Target sequence, a thioesterase domain-containing protein from Corynebacterium: MKFDHLIQKAADAPLTTDELEEFNALNTGFDAALSIRYTHISASGTRAQIHVTDTHLQPMGLVHGGVFTAIAESVGSVAGCCAAGGPVVGVNNNTDFIRSVGAGVIEAEATPIHLGRSTQVWEVHLNHRGNIVARTTLRTLVLDRELGDSG

Starting binder, a nanobody: QVQLVESGGALVQPGGSLRLSCAASGFTFSDYIMRWYRQAPGKEREWVATISRSGRGTAYEDSVKGRFTISRDDARNTVYLQMNSLKPEDTAVYYCAKHDIDYDTNTVYNSWGQGTQVTVSS

The two are predicted to dock like this:
């Protein structure tokens, strides 16, 4: 995991402003494709934003349901890694879509429901202009594998 | 009841090596990730290395990668930090830590040892 040192630091205390900037600058893959921007990273919870653009929209001009699911997965999984002090994988993502969004900023916040040795359960609330628009329960599994690139 | 006792800190010349040990008791050692931290004078305590429960996964702070090796011996309830190519900036009190969770509050915290002093100077 390219963010290994930042995850280890976040296990102790929330990332500082400079550490958050580093984390966001190292963002790659699907999170980068969705332009997810983390605004708080800690072992007790994570917050992030998506500024909606045309690439987030489904054909009828509303934010695709998968975007909500994706940011919830990312925000909950990062929090899970910080809490575990190591890697986690998603096992189940159950997202209720409550209100549609056409533009603006989607804000996601993960908070823990259960932090076990092997299993974590995170609740992610997604908000737009102060209103809940989606809600996720994310179950993760704590891996006992390498924290770096060696096997 | 958790107890962590570090040992092995010493005064050493630049380029030298030390092996730190941390004896653990009061918990099922093999169930927990173990970590090393250090605190230089006037600085905040910083993370140095982490080892997974099985010992198969490790992570290191960038400035020590390639020089320090964390390991564990579950039969002896001990975690180690092998420090090679020591530099003056490695001078610090080194702490062993147990990564833990308060299940009543879902709060992550460390249980700490009292530390062992490492001094690297010519």
């Amino acid at each position: 995991m390219k963010f290994d040192h930042l995850i280890q630091k976040a296990a102790d205390a929330p990332l500082t402003t400079d550490e958050l900037e580093e984390f966001n600058a190292l963002n790659t893959g699907f999170d980068a494709a969705l332009s997810i921007r983390y605004t708080h990273i800690s072992a007790s919870g994570t917050r992030a934003q998506i500024h909606v653009t045309d690439t987030h929209l489904q054909p009828m001009g509303l934010v695709h349901g998968g975007v909500f699911t994706a940011i919830a997965e990312s925000v909950g999984s990062v929090a899970g890694c910080c809490a575990a002090g190591g890697p986690v994988v998603g096992v189940n993502n159950n997202t209720d879509f409550i209100r549609s969004v056409g533009a603006g900023v989607i804000e996601a916040e993960a908070t823990p429901i259960h932090l076990g040795r092997s299993t974590q359960v995170w609740e992610v609330h997604l908000n737009h202009r102060g209103n809940i628009v989606a809600r996720t329960t994310l179950r993760t599994l704590v891996l006992d594998r390498e924290l770096g690139d060696s096997g | 009841q958790v107890q962590l006792v570090e040992s092995g800190g010493a005064l050493v010349q630049p380029g030298g090596s030390l092996r730190l040990s941390c004896a653990a008791s009061g918990f099922t050692f093999s169930d927990y990730i173990m970590r090393w931290y250090r605190q230089a004078p006037g600085k905040e305590r910083e993370w140095v290395a982490t080892i997974s429960r099985s010992g198969r996964g490790t992570a290191y702070e960038d400035s020590v990668k390639g020089r320090f090796t964390i390991s564990r011996d579950d039969a002896r309830n001990t975690v180690y930090l092998q420090m090679n190519s020591l530099k003056p900036e490695d001078t610090a009190v080194y702490y062993c830590a147990k990564h833990d969770i308060d299940y009543d509050t879902n709060t992550v915290y460390n249980s700490w040892g009292q530390g062992t002093q490492v001094t690297v100077s010519s």

The site spans the target's helical residues Q8, D12, A83 and A84, a strand from P112 to L115, and loops carrying R117 and D144. Residues are numbered sequentially along each chain, not by an antibody scheme. Every structure and binding effect here is computed, not measured. Each step makes one or two swaps in the parent sequence, the best binder up to that point.

## Step 1: A59Y

Q: A59, in the binder's CDR2, only grazes target D4. Judge the A59Y variant: does predicted binding drop?

A: No, it climbs, and A59Y joins the parent sequence. The tyrosine rests against target D4 and Q8, probably covering helix surface that alanine is too short to reach.

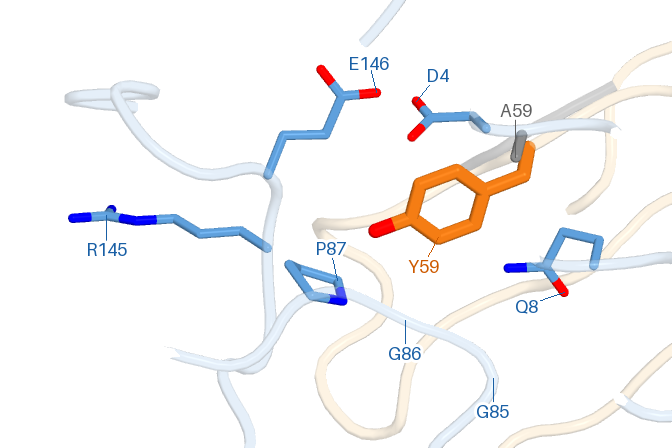
A59Y beside target D4, Q8 and P87, with the old side chain gray, the new one orange and target residues blue. Dashes in these pictures mark polar contacts in a single prediction; the discussion ignores those that don't recur across predictions.

## Step 2: R53H and H99Y

Q: Binder R53 hydrogen-bonds to the backbone of target R117. Binder H99 bonds to the backbone of target A83 and lies against A84. How does R53H with H99Y compare with the parent sequence?

A: It is predicted to underperform by a wide margin and is set aside. No reliable bound arrangement emerges, so contacts cannot show which swap is responsible.

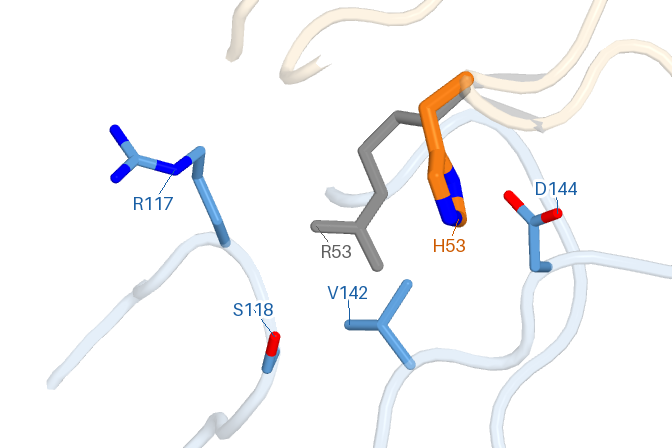
R53H laid onto the earlier pose, near target R117 and D144.

## Step 3: T50Q and T58Y

Q: In CDR2, T50 touches and hydrogen-bonds to target Q8, while T58 has no lasting contact. Would T50Q with T58Y hurt the binder's grip?

A: Yes, predicted binding weakens greatly, and both threonines stay. The variant has no dependable placement on the target. Glutamine may be too long for the space beside Q8, but neither swap is tested alone.

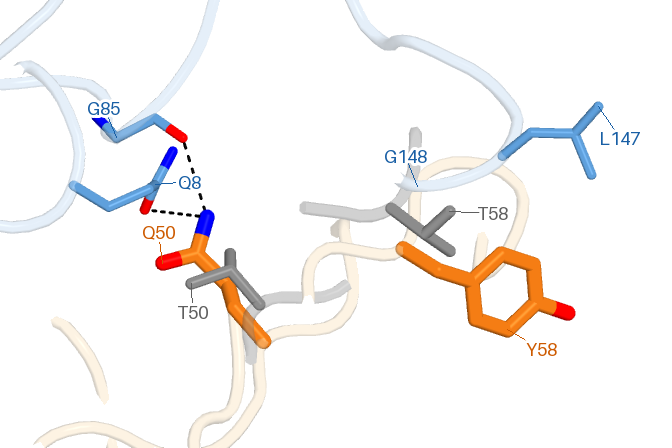
T50Q and T58Y with target Q8 and G85.

## Step 4: R56L

Q: R56, in CDR2, brushes target D144 and R145. What does R56L do to predicted affinity?

A: Nothing meaningful, so the parent sequence stands. Leucine settles against target R145, but trading a positive charge for this nonpolar contact apparently brings no net benefit.

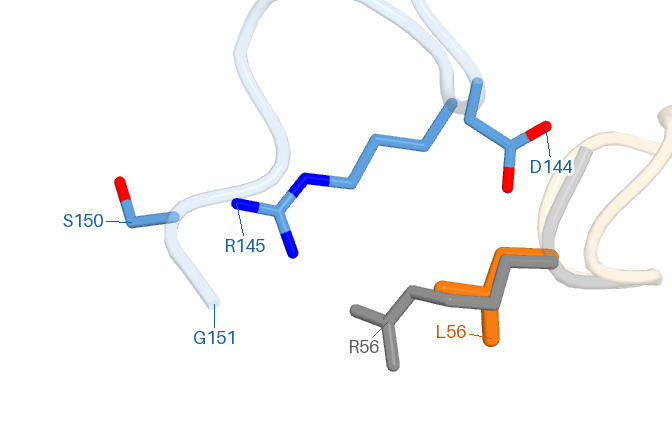
R56L beside target D144 and R145.

## Step 5: R56S and G57L

Q: Binder R56 and G57 both skim target D144 and R145. Does R56S with G57L sacrifice binding strength?

A: No, predicted strength improves, and both swaps are carried forward. S56 hydrogen-bonds to the backbone of target D144, and L57 lies across target P87, D144, R145 and E146. Binder I33 also gains contact with target G85. A small hydrogen-bonding residue beside a bulky one seems to fit these loops more closely, though the credit cannot be divided.

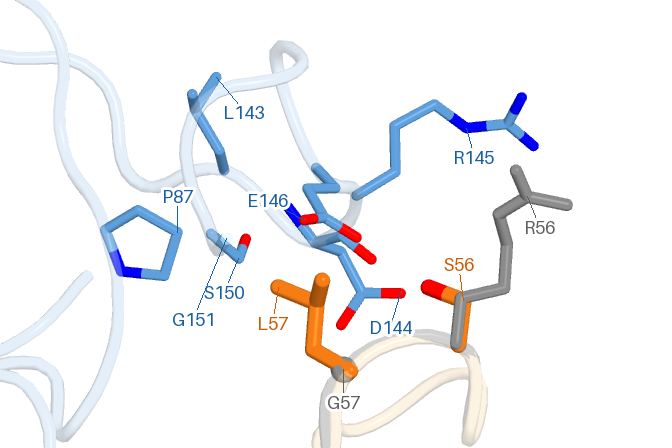
R56S and G57L with target P87, D144, R145 and E146.

## Step 6: Y59R and Y103L

Q: Binder Y59 rests on target D4 and Q8, and Y103, in CDR3, on target L115 and G116. Will the target be bound less tightly after Y59R with Y103L?

A: Yes, much less tightly in the prediction, so both tyrosines stay. R59 forms a salt bridge with D4 but leaves Q8, and L103 hardly reaches L115. Binder R53 gains a hydrogen bond to target S118, while binder I33 and T50 lose packing. The new polar contacts probably cannot replace the surface two rings covered, although either swap could dominate.

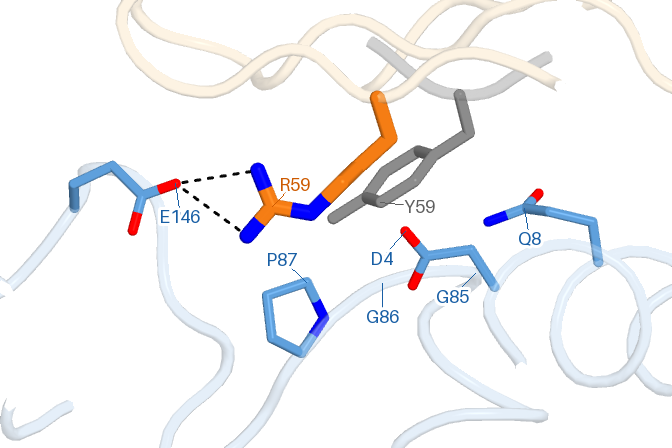
Y59R near target D4, Q8 and P87.

## Step 7: N110S

Q: N110, in CDR3, hydrogen-bonds to target D12. Judge the N110S variant: does predicted binding drop?

A: Yes, it drops, and N110 is retained. Serine makes no lasting target contact, probably because it is too short to reach the carboxylate that accepts asparagine's hydrogen bond.

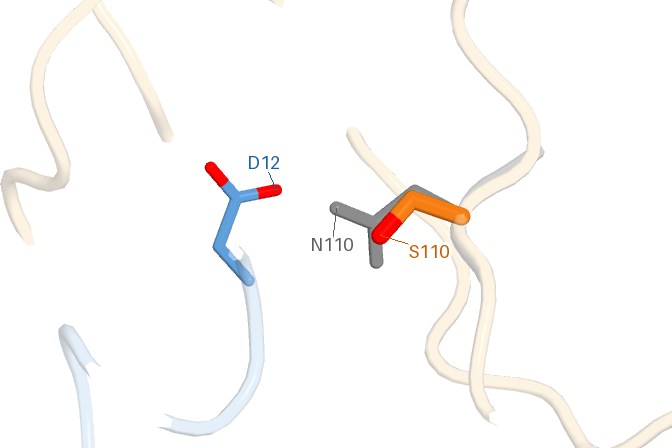
N110S with target D12.

## Step 8: R53S

Q: R53, in CDR2, lies along target R117 and hydrogen-bonds to its backbone, while its own backbone bonds to target D144. How does R53S compare with the parent sequence?

A: It is predicted to fall far short and is dropped. Serine keeps the backbone bond to D144 and adds another hydrogen bond there, but lets go of R117. Binder D31 also loses its salt bridge to R117, and binder Y103 leaves target L115 and G116. The long arginine may steady this whole edge of the interface.

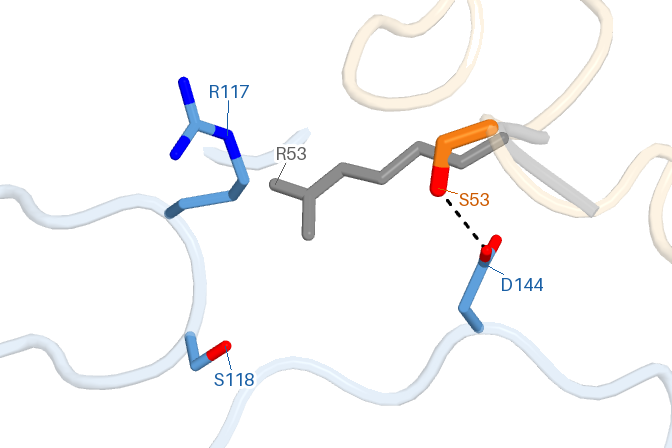
R53S near target R117, S118 and D144.

## Step 9: N106G

Q: N106, in CDR3, nestles against target P112, H114 and L115 and hydrogen-bonds to the backbone of I113 and L115. Would N106G hurt the binder's grip?

A: Yes, modelled binding weakens sharply, so N106 stays. Glycine instead forms a backbone-to-backbone bond with target S44, and CDR3 contacts shuffle, with binder I101 replacing V108 on target A43 and A83. Asparagine's amide can both donate and accept hydrogen bonds, which likely fastens the loop to the target strand.

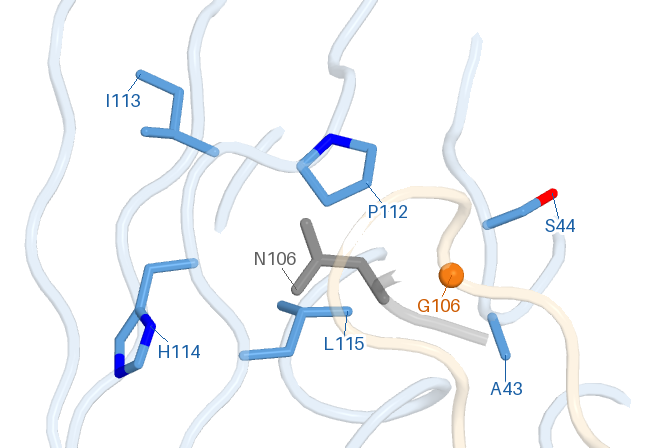
N106G with target A43, S44 and P112 to L115.

## Step 10: Y59F

Q: Binder Y59 sits against target D4 and Q8. What does Y59F do to affinity?

A: Predicted affinity holds steady, and the parent sequence keeps Y59. Phenylalanine preserves both contacts and adds target P87, suggesting that the ring matters more than the hydroxyl. Elsewhere, binder S56 trades its bond to target D144 for contact with R145, binder I33 leaves target G85, and binder D62 approaches the like-charged target E22.

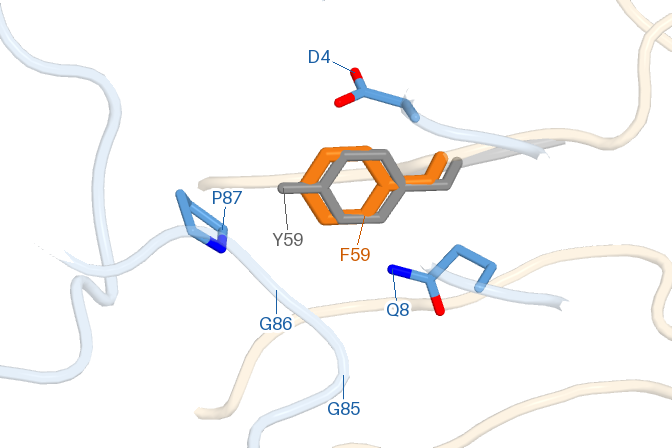
Y59F beside target D4, Q8 and P87.

## Step 11: S52N and N106F

Q: Binder S52 hydrogen-bonds to target D144, and binder N106 to the backbone of target I113 and L115. Does S52N with N106F sacrifice binding strength?

A: Yes, a great deal of predicted strength is lost, and neither swap is kept. F106 covers target P112 through L115, but its ring cannot make the amide's hydrogen bonds. N52 bonds to the D144 backbone, binder R53 loses its bond to D144, and binder Y103 loses its packing. Packing alone may be insufficient at 106, though S52N could share the blame.

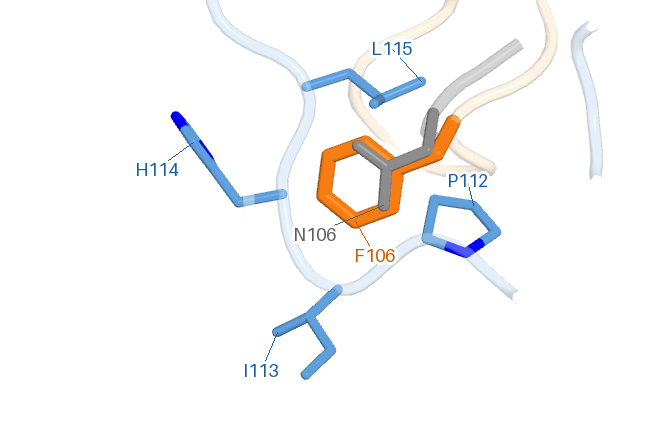
N106F against target P112, I113, H114 and L115.

## Step 12: H99I

Q: H99, in CDR3, hydrogen-bonds to the backbone of target A83 and touches A84. Will the target be bound less tightly after H99I?

A: Yes, predicted binding is far looser, and H99 stays. The binder adopts a different pose, with I99 against target M60 and L62. Isoleucine has no side-chain hydrogen-bond donor, so the swap may remove an anchor for the original arrangement.

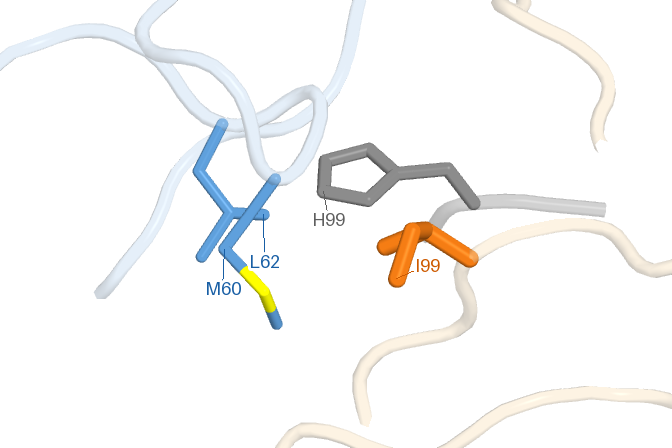
H99I near target M60 and L62, with the old binder laid onto the new pose.

## Step 13: L57R

Q: Binder L57 covers target P87, D144, R145 and E146. Judge the L57R variant: does predicted binding drop?

A: No, it stays about level, and the parent sequence keeps L57. Arginine still contacts P87 and E146, while binder R53 gains packing against target D144. Arginine's long hydrocarbon stem probably stands in for much of the leucine.

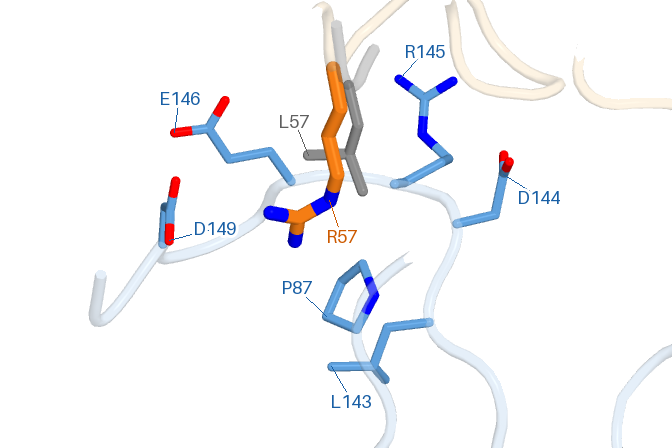
L57R with target P87, D144, R145 and E146.

## Step 14: H99V

Q: Binder H99 meets the end of a target helix at A83 and A84. How does H99V compare with the parent sequence?

A: It is expected to perform far worse and is discarded. No trustworthy pose is found, leaving no contacts to interpret. Like isoleucine, valine is branched and nonpolar, so losing the hydrogen bond to A83 is a plausible cause.

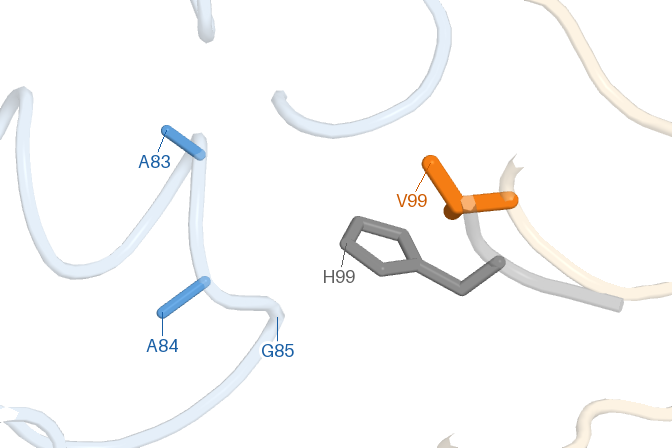
H99V laid onto the earlier pose, beside target A83, A84 and G85.

## Step 15: H99E

Q: Binder H99 offers a polar ring to the backbone of target A83 and leans on A84. Would H99E hurt the binder's grip?

A: Yes, it greatly weakens computed binding, and the parent sequence is unchanged. The bound arrangement is uncertain. Charged glutamate cannot donate a hydrogen bond to a backbone carbonyl, which may explain why polarity alone is not enough.

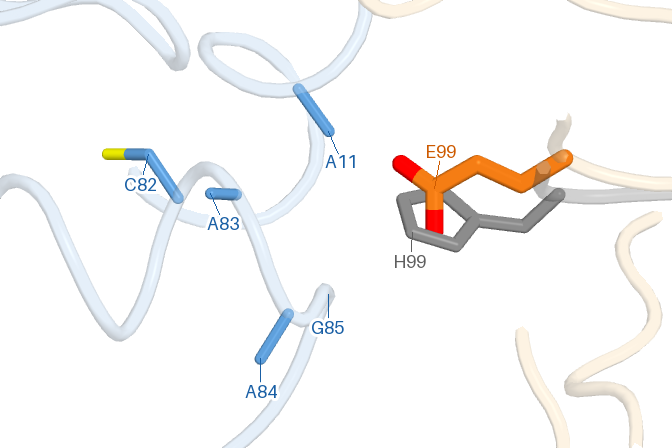
H99E laid onto the earlier pose, near target A11, A83 and A84.

## Step 16: D100N

Q: D100, in CDR3, has no persistent contact with the target. What does D100N do to predicted affinity?

A: It raises it, and D100N enters the parent sequence. Asparagine has no persistent contact either, so contacts do not explain the gain. Removing a negative charge might favor the loop's bound shape, but that is conjecture.

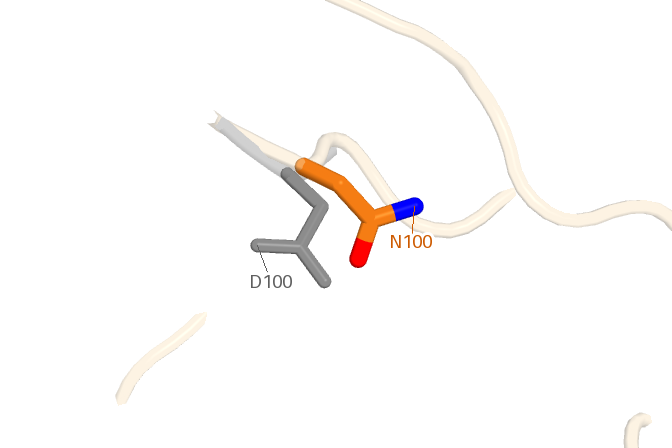
D100N, with no target residue close enough to be drawn.

## Step 17: N106G

Q: With N100 in place, binder N106 still lies on the target strand and bonds to the backbone of I113 and L115. Does N106G sacrifice binding strength in this setting?

A: Yes, predicted strength falls steeply, and N106 is kept. Glycine makes only glancing contact with target A43, S44, P112 and L115, and binder W47 leaves target K9. The agreement with step 9 supports the amide's role as an anchor.

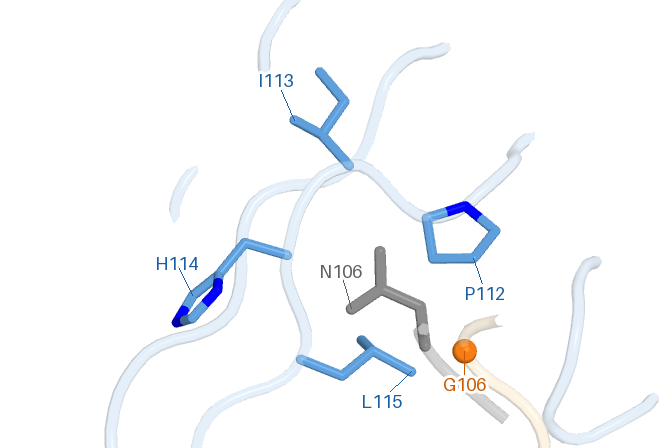
N106G beside target P112, I113, H114 and L115.

## Step 18: S54Y

Q: S54, in CDR2, hydrogen-bonds to target D144 through both backbone and side chain. Will the target be bound less tightly after S54Y?

A: Yes, far less tightly as modelled, so S54 stays. Tyrosine touches D144 but makes neither bond, and binder R53 loses its backbone bond there too. Binder W47 and N106 lose contact with target K9 and H114, respectively. The bulky ring probably stops CDR2 from cupping the carboxylate.

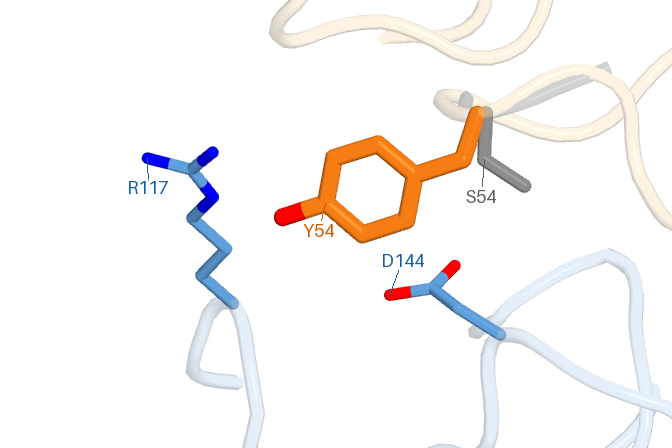
S54Y near target R117 and D144.

## What this target wants

The best design carries A59Y, R56S, G57L and D100N. It is predicted to bind far better than the start, with a confidently modelled interface.

Its sequence: QVQLVESGGALVQPGGSLRLSCAASGFTFSDYIMRWYRQAPGKEREWVATISRSGSLTYYEDSVKGRFTISRDDARNTVYLQMNSLKPEDTAVYYCAKHNIDYDTNTVYNSWGQGTQVTVSS

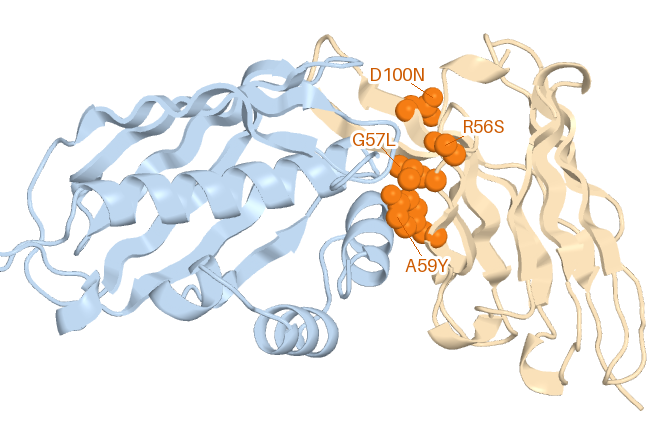
The final complex, target pale blue and binder pale orange, with side chains that differ from the start as orange spheres.

The predictions favor keeping the binder's polar anchors: histidine at 99 for the backbone of target A83, asparagine at 106 for the target strand, asparagine at 110 for target D12, and a small serine at 54 for target D144. They also favor arginine at 53, although its contact with target R117 does not persist in the final model. Binder T50 on target Q8 and Y103 on target L115 seem worth keeping, but are changed only in paired swaps.

Around these anchors, the predictions favor fuller coverage: an aromatic ring at binder position 59 against target D4 and Q8, and serine at 56 beside leucine or arginine at 57 against the target's P87 and D144 loops. Neutral asparagine is preferred to aspartate at 100, for reasons that remain unclear.

They disfavor branched nonpolar or acidic residues at binder position 99, glycine at 106, a bulky ring at 54, and shortening to serine at 53 or 110. Added packing tends to be tolerated or helpful where the binder scarcely reaches the target, but it does not make up for lost hydrogen bonds at the anchors.